# Minibinder variants against SsrA-binding protein

The target was bacterial SsrA-binding protein.

Target sequence: MKVITKNRAAFHDYAIEKEYEAGLVLQGCEVKSIKTSHVNIKDSIIILDNRELWIVGMDVPLYEKTSYVLVPGYQPKGRRKILVNKKELAKLSAALDVSGTILLPLELFISKRGRIKIKLGVARLMRKVEKKQILKEKDVKRQMDREIKGMKNI

Starting binder sequence: LLRFLAMLLRVIRYIVEVAAPGDGYAQRVVDQINKVIDQVDQGTDEKIIEADVKTTIDMLENLKVSDKSYRDMLRQLVKILKKVYKKEQ

Folding the sequences together gives this model.
């Protein structure tokens, strides 16, 4: 497993309540572009459209050696389908119906099988005061989880 | 929060530009979005930004998009934008 990029701002700005691993539908030129250049996911967001998940705004430049004839109308920041099973889709759909909940891309990575995958976060939007308090608590809890594993999950 | 707002507005701007190229009203929507993004970057008073976000939402809801896929996509993006500034304002 190899991490391509992380959305570090998502962990700073939001309460990430649950994470999911998902696939991406990518064209061959996009796979090459992602593996050979720096892709950024921090200016992207995940939407649910007609029972399908899509990432929008992820900038994948057209791979230099790609013929434009093979990819007419290529949209570097366009939408790309996210692949989840039906059980996970139902959970994500239900989560998005909750007020103040959004779905963010957290991480783009290469799996052990060599496939490009994405980690999704169910994130709760916070009021300004609440956001500051929760962000501090999450940082402490994450640090403690790595060092003091075995404390009751409080 | 303003950093997420600016990011979300950049995504919405891209979709508006792709969904309604050459449309005069869509260009006014893009101009309004750019205004709010500039306000965020300049550190403008949050109340001013908030008012202009509400204006931006109204403009987006009145934007006519013929392609169903882009229309549905914008609807979902606007829903997220409302969640970001959904307050007792």
């Amino acid at each position: 497993m190899k991490v391509i990029t992380k959305n570090r701002a998502a962990f700073h700005d939001y309460a990430i309540e649950k994470e999911y691993e998902a696939g991406l539908v990518l064209q061959g030129c996009e796979v090459k572009s992602i593996k050979t250049s720096h892709v950024n996911i921090k200016d992207s967001i995940i939407i649910l459209d007609n029972r399908e998940l899509w990432i929008v705004g992820m900038d994948v430049p057209l791979y230099e050696k790609t013929s434009y004839v093979l990819v007419p109308g290529y949209q570097p920041k366009g939408r790309r389908k996210i692949l989840v099973n039906k059980k996970e889709l139902a959970k994500l759909s239900a989560a998005l119906d909750v007020s103040g909940t959004i779905l963010l891309p957290l991480e783009l990575f290469i799996s052990k099988r060599g496939r490009i995958k994405i980690k999704l976060g169910v994130a709760r939007l916070m009021r300004k005061v609440e956001k500051k308090q929760i962000l501090k608590e999450k940082d402490v809890k994450r640090q403690m989880d790595r060092e003091i594993k075995g404390m009751k999950n409080i | 929060l303003l950093r997420f707002l600016a990011m979300l507005l950049r995504v919405i701007r891209y979709i508006v530009e792709v969904a309604a190229p050459g449309d005069g009203y869509a260009q006014r929507v893009v101009d309004q979005i750019n205004k709010v993004i500039d306000q965020v970057d300049q550190g403008t008073d949050e109340k001013i930004i908030e008012a202009d976000v509400k204006t931006t939402i109204d403009m987006l809801e009145n934007l006519k998009v013929s392609d169903k896929s882009y229309r549905d996509m914008l609807r979902q993006l606007v829903k997220i934008l409302k969640k970001v500034y959904k307050k007792e304002q």

All structures and outcomes here were computed from predictions of the binding interface, and none was measured.

## 1. Tryptophan in place of Tyr14

Taken on its own, tryptophan in place of the binder's Tyr14 appeared neutral for predicted binding. On helix 1, the tyrosine had hydrogen-bonded to target Gln75 and rested against Lys77. The larger ring lost that bond but lay across target Gln75, Lys77 and Gly78, while other contacts came and went elsewhere. Broader packing may have offset the lost bond. The starting design remained the incumbent.

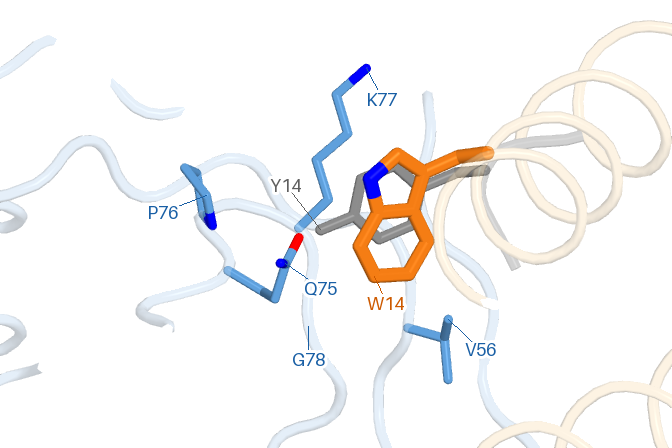
Tryptophan in place of Tyr14, with the old side chain gray, the new one orange and target residues, including Gln75, Lys77 and Gly78, blue. Dashes in these pictures mark polar contacts in a single prediction; the text follows the consensus of the predictions, so the two can differ.

## 2. Valine in place of Leu8

Computed against the incumbent, valine in place of the binder's Leu8 was flat for binding. This helix 1 leucine had only grazed target Ile45, whereas valine settled against it, as did binder Val11. The added hydrophobic contact brought no evident benefit, and the mutation was dropped.

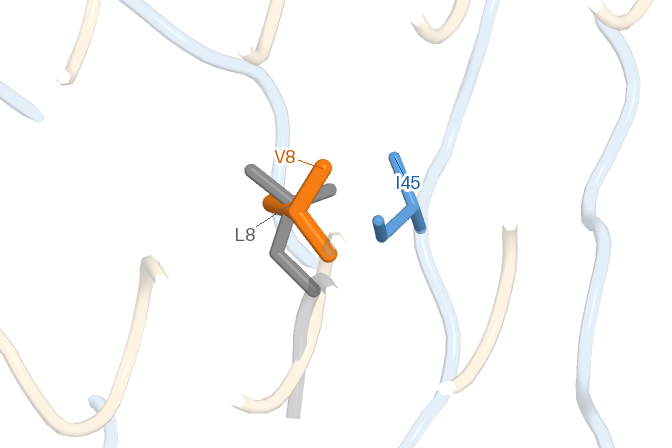
Valine in place of Leu8, beside target Ile45.

## 3. Alanine in place of Arg10

Predicted binding with alanine in place of the binder's Arg10 was about the same. The mutation removed a salt bridge from helix 1 to target Asp43, and alanine made no lasting contact of its own. Ion pairs often barely repay the cost of shedding water, which may explain why this one seemed dispensable. The incumbent kept Arg10.

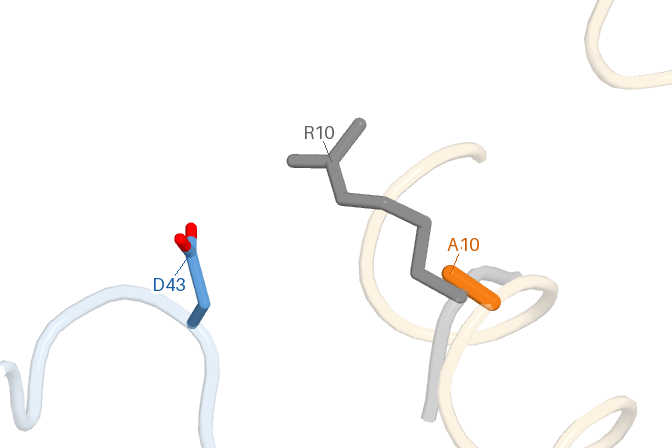
Alanine in place of Arg10, with target Asp43.

## 4. Arginine in place of Ile80

The prediction for arginine in place of the binder's Ile80 put the design below the incumbent. From helix 4, isoleucine had packed against target Ile45. Arginine instead reached target Ile102 and hydrogen-bonded to the backbone of Thr101. The binder shifted, losing the bonds from its Tyr14 to target Gln75 and from its Lys83 to target Thr101. A long, charged side chain probably suited this hydrophobic patch poorly, and Ile80 stayed.

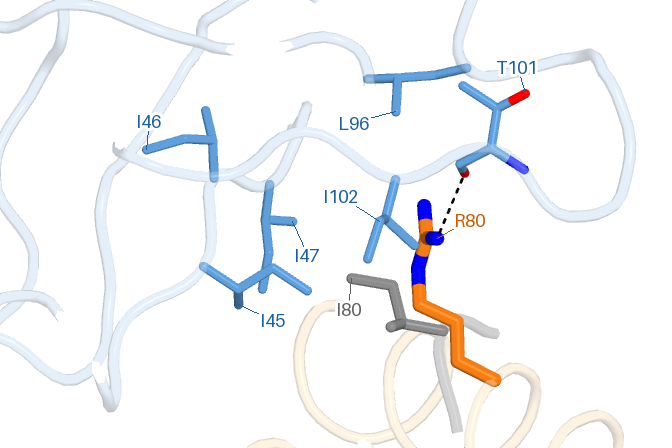
Arginine in place of Ile80, among target residues including Ile45, Thr101 and Ile102.

## 5. Phenylalanine in place of Leu77

Once phenylalanine was introduced in place of the binder's Leu77, the modelled interaction weakened sharply. The helix 4 leucine had sat against target Ile47. The variant could not be placed reliably on the target, so its contacts were unknown, but the rigid ring may have been too bulky for the space. Leu77 was retained.

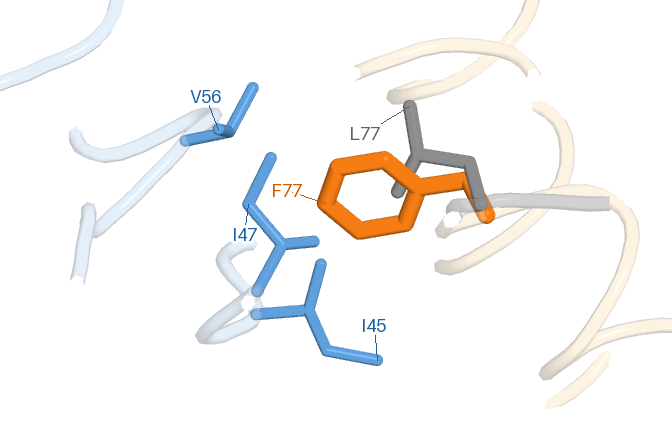
Phenylalanine in place of Leu77, laid onto the earlier design's pose beside target Ile45, Ile47 and Val56.

## 6. Threonine in place of Met73

By itself, threonine in place of the binder's Met73 appeared to favor binding in the prediction. Methionine, on helix 4, had lain against target Ile47, Val56 and Arg79. Threonine kept both hydrophobic contacts and formed a hydrogen bond to Arg79. Its methyl and hydroxyl groups plausibly matched a spot where nonpolar surface meets a charged side chain. This design became the incumbent.

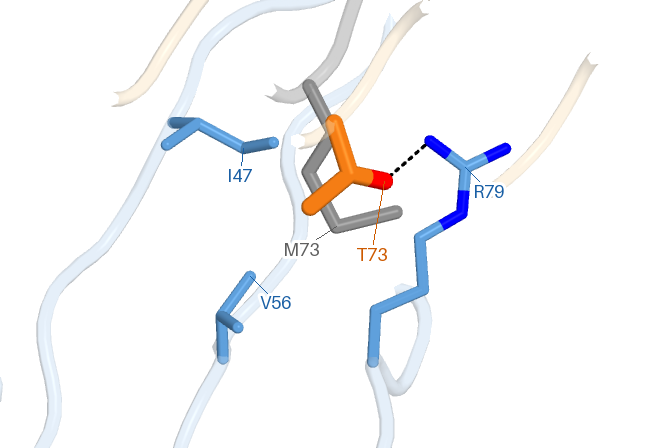
Threonine in place of Met73, with target Ile47, Val56 and Arg79.

## 7. Alanine in place of Ser69

Against the new incumbent, the computed outcome for alanine in place of the binder's Ser69 was flat. The helix 4 serine had hydrogen-bonded to target Arg79, which alanine scarcely reached, and binder Leu1 also lost contact with target Leu125. The serine's bond seemed to matter little, perhaps because binder Thr73 engaged the same arginine. The mutation was not kept.

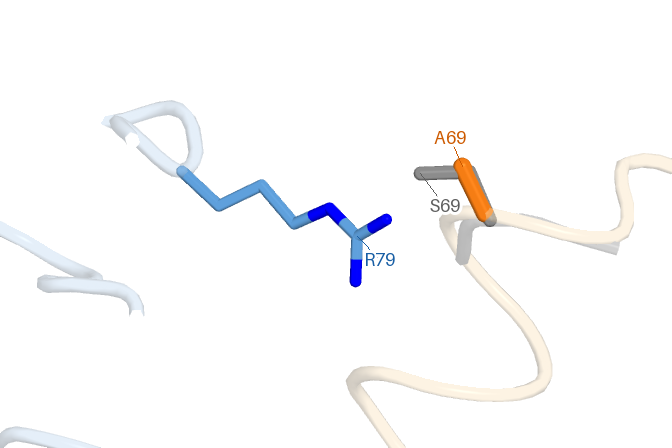
Alanine in place of Ser69, near target Arg79.

## 8. Tryptophan in place of Val11

With tryptophan in place of the binder's Val11, predicted binding was far weaker. Valine had fitted against target Val56 from helix 1, and the variant yielded no trustworthy arrangement of the complex. Crowding was a likely cause, since an indole needs much more room than valine does. The incumbent stood.

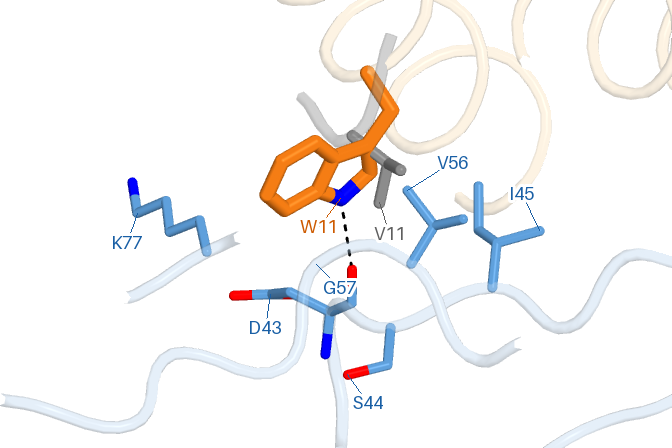
Tryptophan in place of Val11, with target residues including Ser44, Ile45 and Val56.

## 9. Threonine in place of Lys83

Modelling put threonine in place of the binder's Lys83 level with the incumbent. Lysine had extended from helix 4 to hydrogen-bond with the target backbone at Leu96 and Thr101. The shorter threonine merely brushed target Gly100 and Leu125. The contacts did not explain why losing those bonds cost so little. Lys83 stayed.

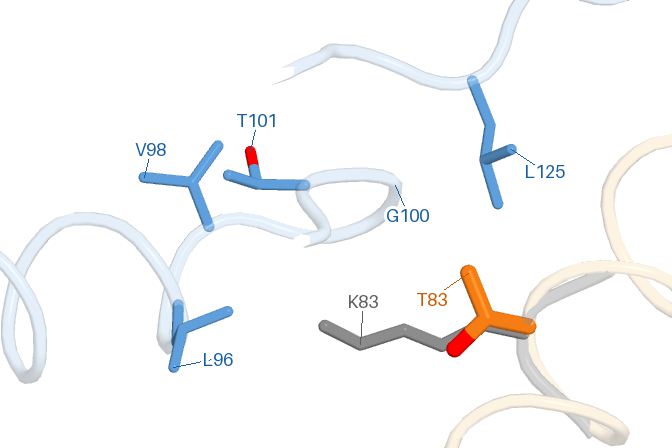
Threonine in place of Lys83, with target residues including Leu96, Gly100, Thr101 and Leu125.

## 10. Glutamate in place of Ser69

After glutamate was introduced in place of the binder's Ser69, the predicted interaction persisted essentially unaltered. Glutamate lay along target Arg79 and replaced the hydrogen bond with a salt bridge, while binder Lys87 gained contact with target Leu125. With serine, alanine and glutamate all ranking alike, position 69 seemed to contribute little, even when its charge complemented the target's. Ser69 was retained.

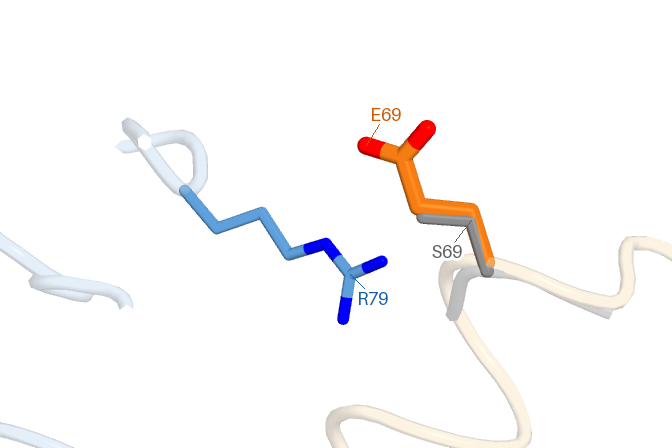
Glutamate in place of Ser69, beside target Arg79.

## 11. Asparagine in place of Lys83

Taken alone, asparagine in place of the binder's Lys83 appeared neutral for computed binding. The bonds to the backbone of target Leu96 and Thr101 again disappeared, leaving a glancing contact with Ser99, and binder Leu1 parted from target Leu125. This second short, polar replacement supported the inference that the lysine's reach was unnecessary. The incumbent was unchanged.

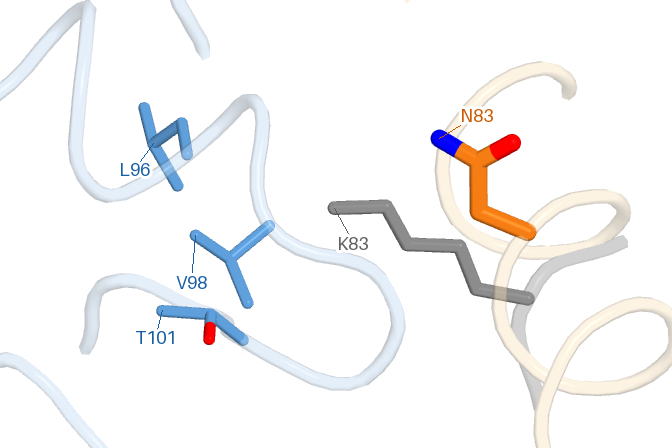
Asparagine in place of Lys83, with target Leu96, Val98 and Thr101.

## 12. Leucine in place of Thr73

Computed against the incumbent, leucine in place of the binder's Thr73 was negative for binding. Leucine still met target Ile47 and Val56 but could not hydrogen-bond to Arg79. Nearby, binder Gln76 lost its packing with target Leu48, and binder Leu77 with target Ile47. Both larger, nonpolar residues at position 73 thus ranked below threonine, suggesting that its hydroxyl, its compactness or both mattered. Thr73 was kept.

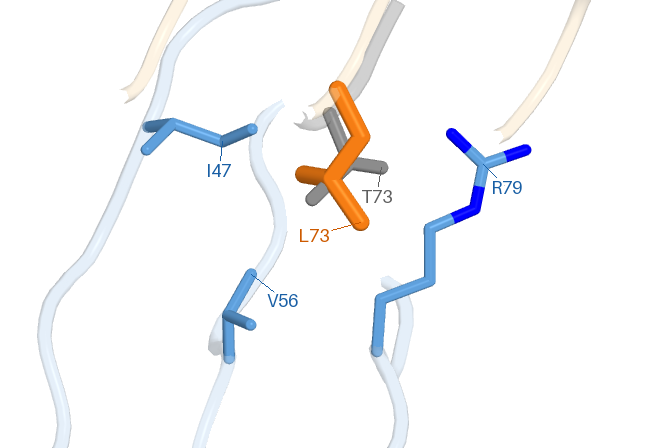
Leucine in place of Thr73, with target Ile47, Val56 and Arg79.

## 13. Methionine in place of Glu88

The prediction placed the design with methionine in place of the binder's Glu88 above the incumbent. Glutamate, at the end of helix 4, had made no persistent target contact, whereas methionine hydrogen-bonded through its backbone to target Arg127. Binder Leu1 gained a backbone-to-backbone bond with target Met126 and packing against Arg127, and binder Phe4 met target Leu104.

Because the new bond at position 88 did not use the side chain, the benefit may have been indirect, through a better seating of the binder's two ends. Met88 joined Thr73 in the new incumbent.

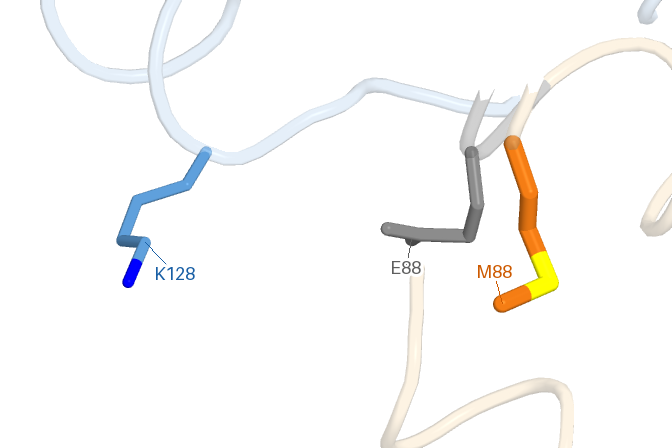
Methionine in place of Glu88, with target Lys128.

## 14. Lysine in place of Arg3

Expected binding with lysine in place of the binder's Arg3 was about the same. Early in helix 1, arginine had leaned on target Asp13 and formed a salt bridge with it. Lysine kept the positive charge but hardly reached the aspartate, implying that the bridge offered little net benefit. The mutation was not carried forward.

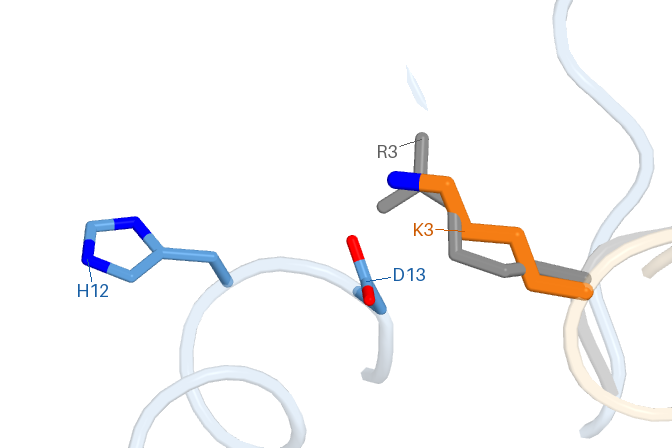
Lysine in place of Arg3, beside target His12 and Asp13.

## 15. Aspartate in place of Arg3

Once aspartate was introduced in place of the binder's Arg3, the modelled interaction strengthened. The salt bridge to target Asp13 gave way to a close approach of like charges, which is normally unfavorable. However, the new aspartate hydrogen-bonded to target His12, and the backbones of binder Leu1, Asp3 and Phe4 all bonded to target Asp13. Binder Phe4 traded packing against target Tyr14 for Asp13, while binder Met7 and Leu8 lost contact with target Ile45.

The free backbone amides at the start of a helix are good partners for a carboxylate. Replacing a long, positive side chain may have let target Asp13 settle there, outweighing the repulsion. This design became the incumbent.

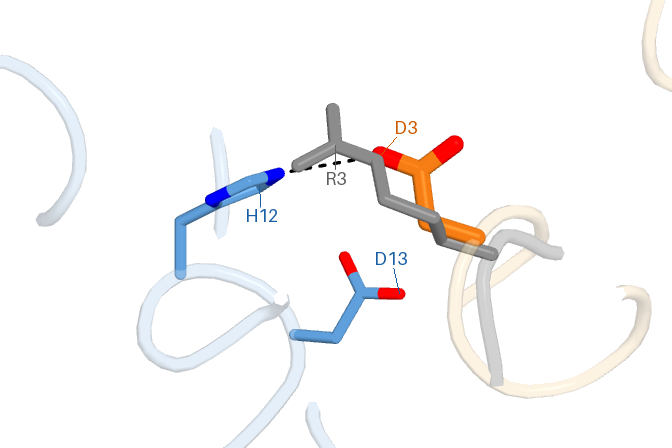
Aspartate in place of Arg3, beside target His12 and Asp13.

## The best design and what the predictions favored

The best design carried aspartate in place of Arg3, threonine in place of Met73 and methionine in place of Glu88. It ranked far above the start in predicted binding, and its interface was modelled with confidence.

Final binder sequence: LLDFLAMLLRVIRYIVEVAAPGDGYAQRVVDQINKVIDQVDQGTDEKIIEADVKTTIDMLENLKVSDKSYRDTLRQLVKILKKVYKKMQ

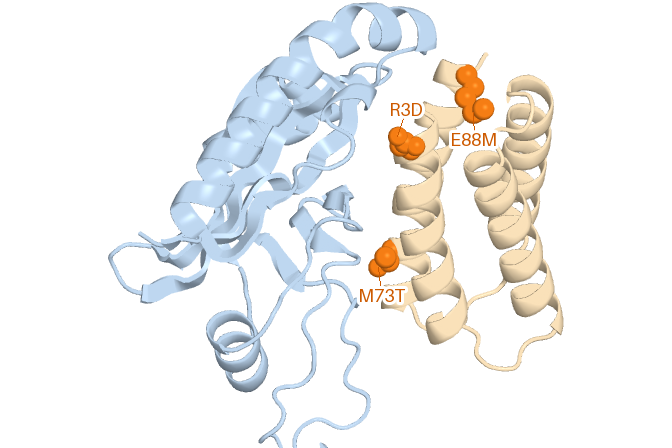
The whole final complex, with the target pale blue, the binder pale orange and the side chains that differ from the start as orange spheres.

The predictions favored a binder whose helices 1 and 4 covered target Ile45, Ile47 and Val56 with modestly sized aliphatic side chains, as binder Val11, Leu77 and Ile80 did. Binder Phe4 also packed widely but was never varied. At binder position 73, the preference was for compact threonine, able both to pack and to hydrogen-bond with target Arg79.

Toward the binder's ends, the predictions favored aspartate over a basic residue at position 3, with the nearby backbone engaging target Asp13. They also preferred methionine to glutamate at position 88, although Met88 held no steady target contact in the final model. Binder positions 8, 10, 14, 69 and 83 tolerated the mutations tried, and neither adding nor removing a salt bridge there moved the ranking. The choices predicted to weaken binding, and so to be avoided, were a larger nonpolar residue at 73, arginine at 80 and, above all, a bulky aromatic ring at 11 or 77.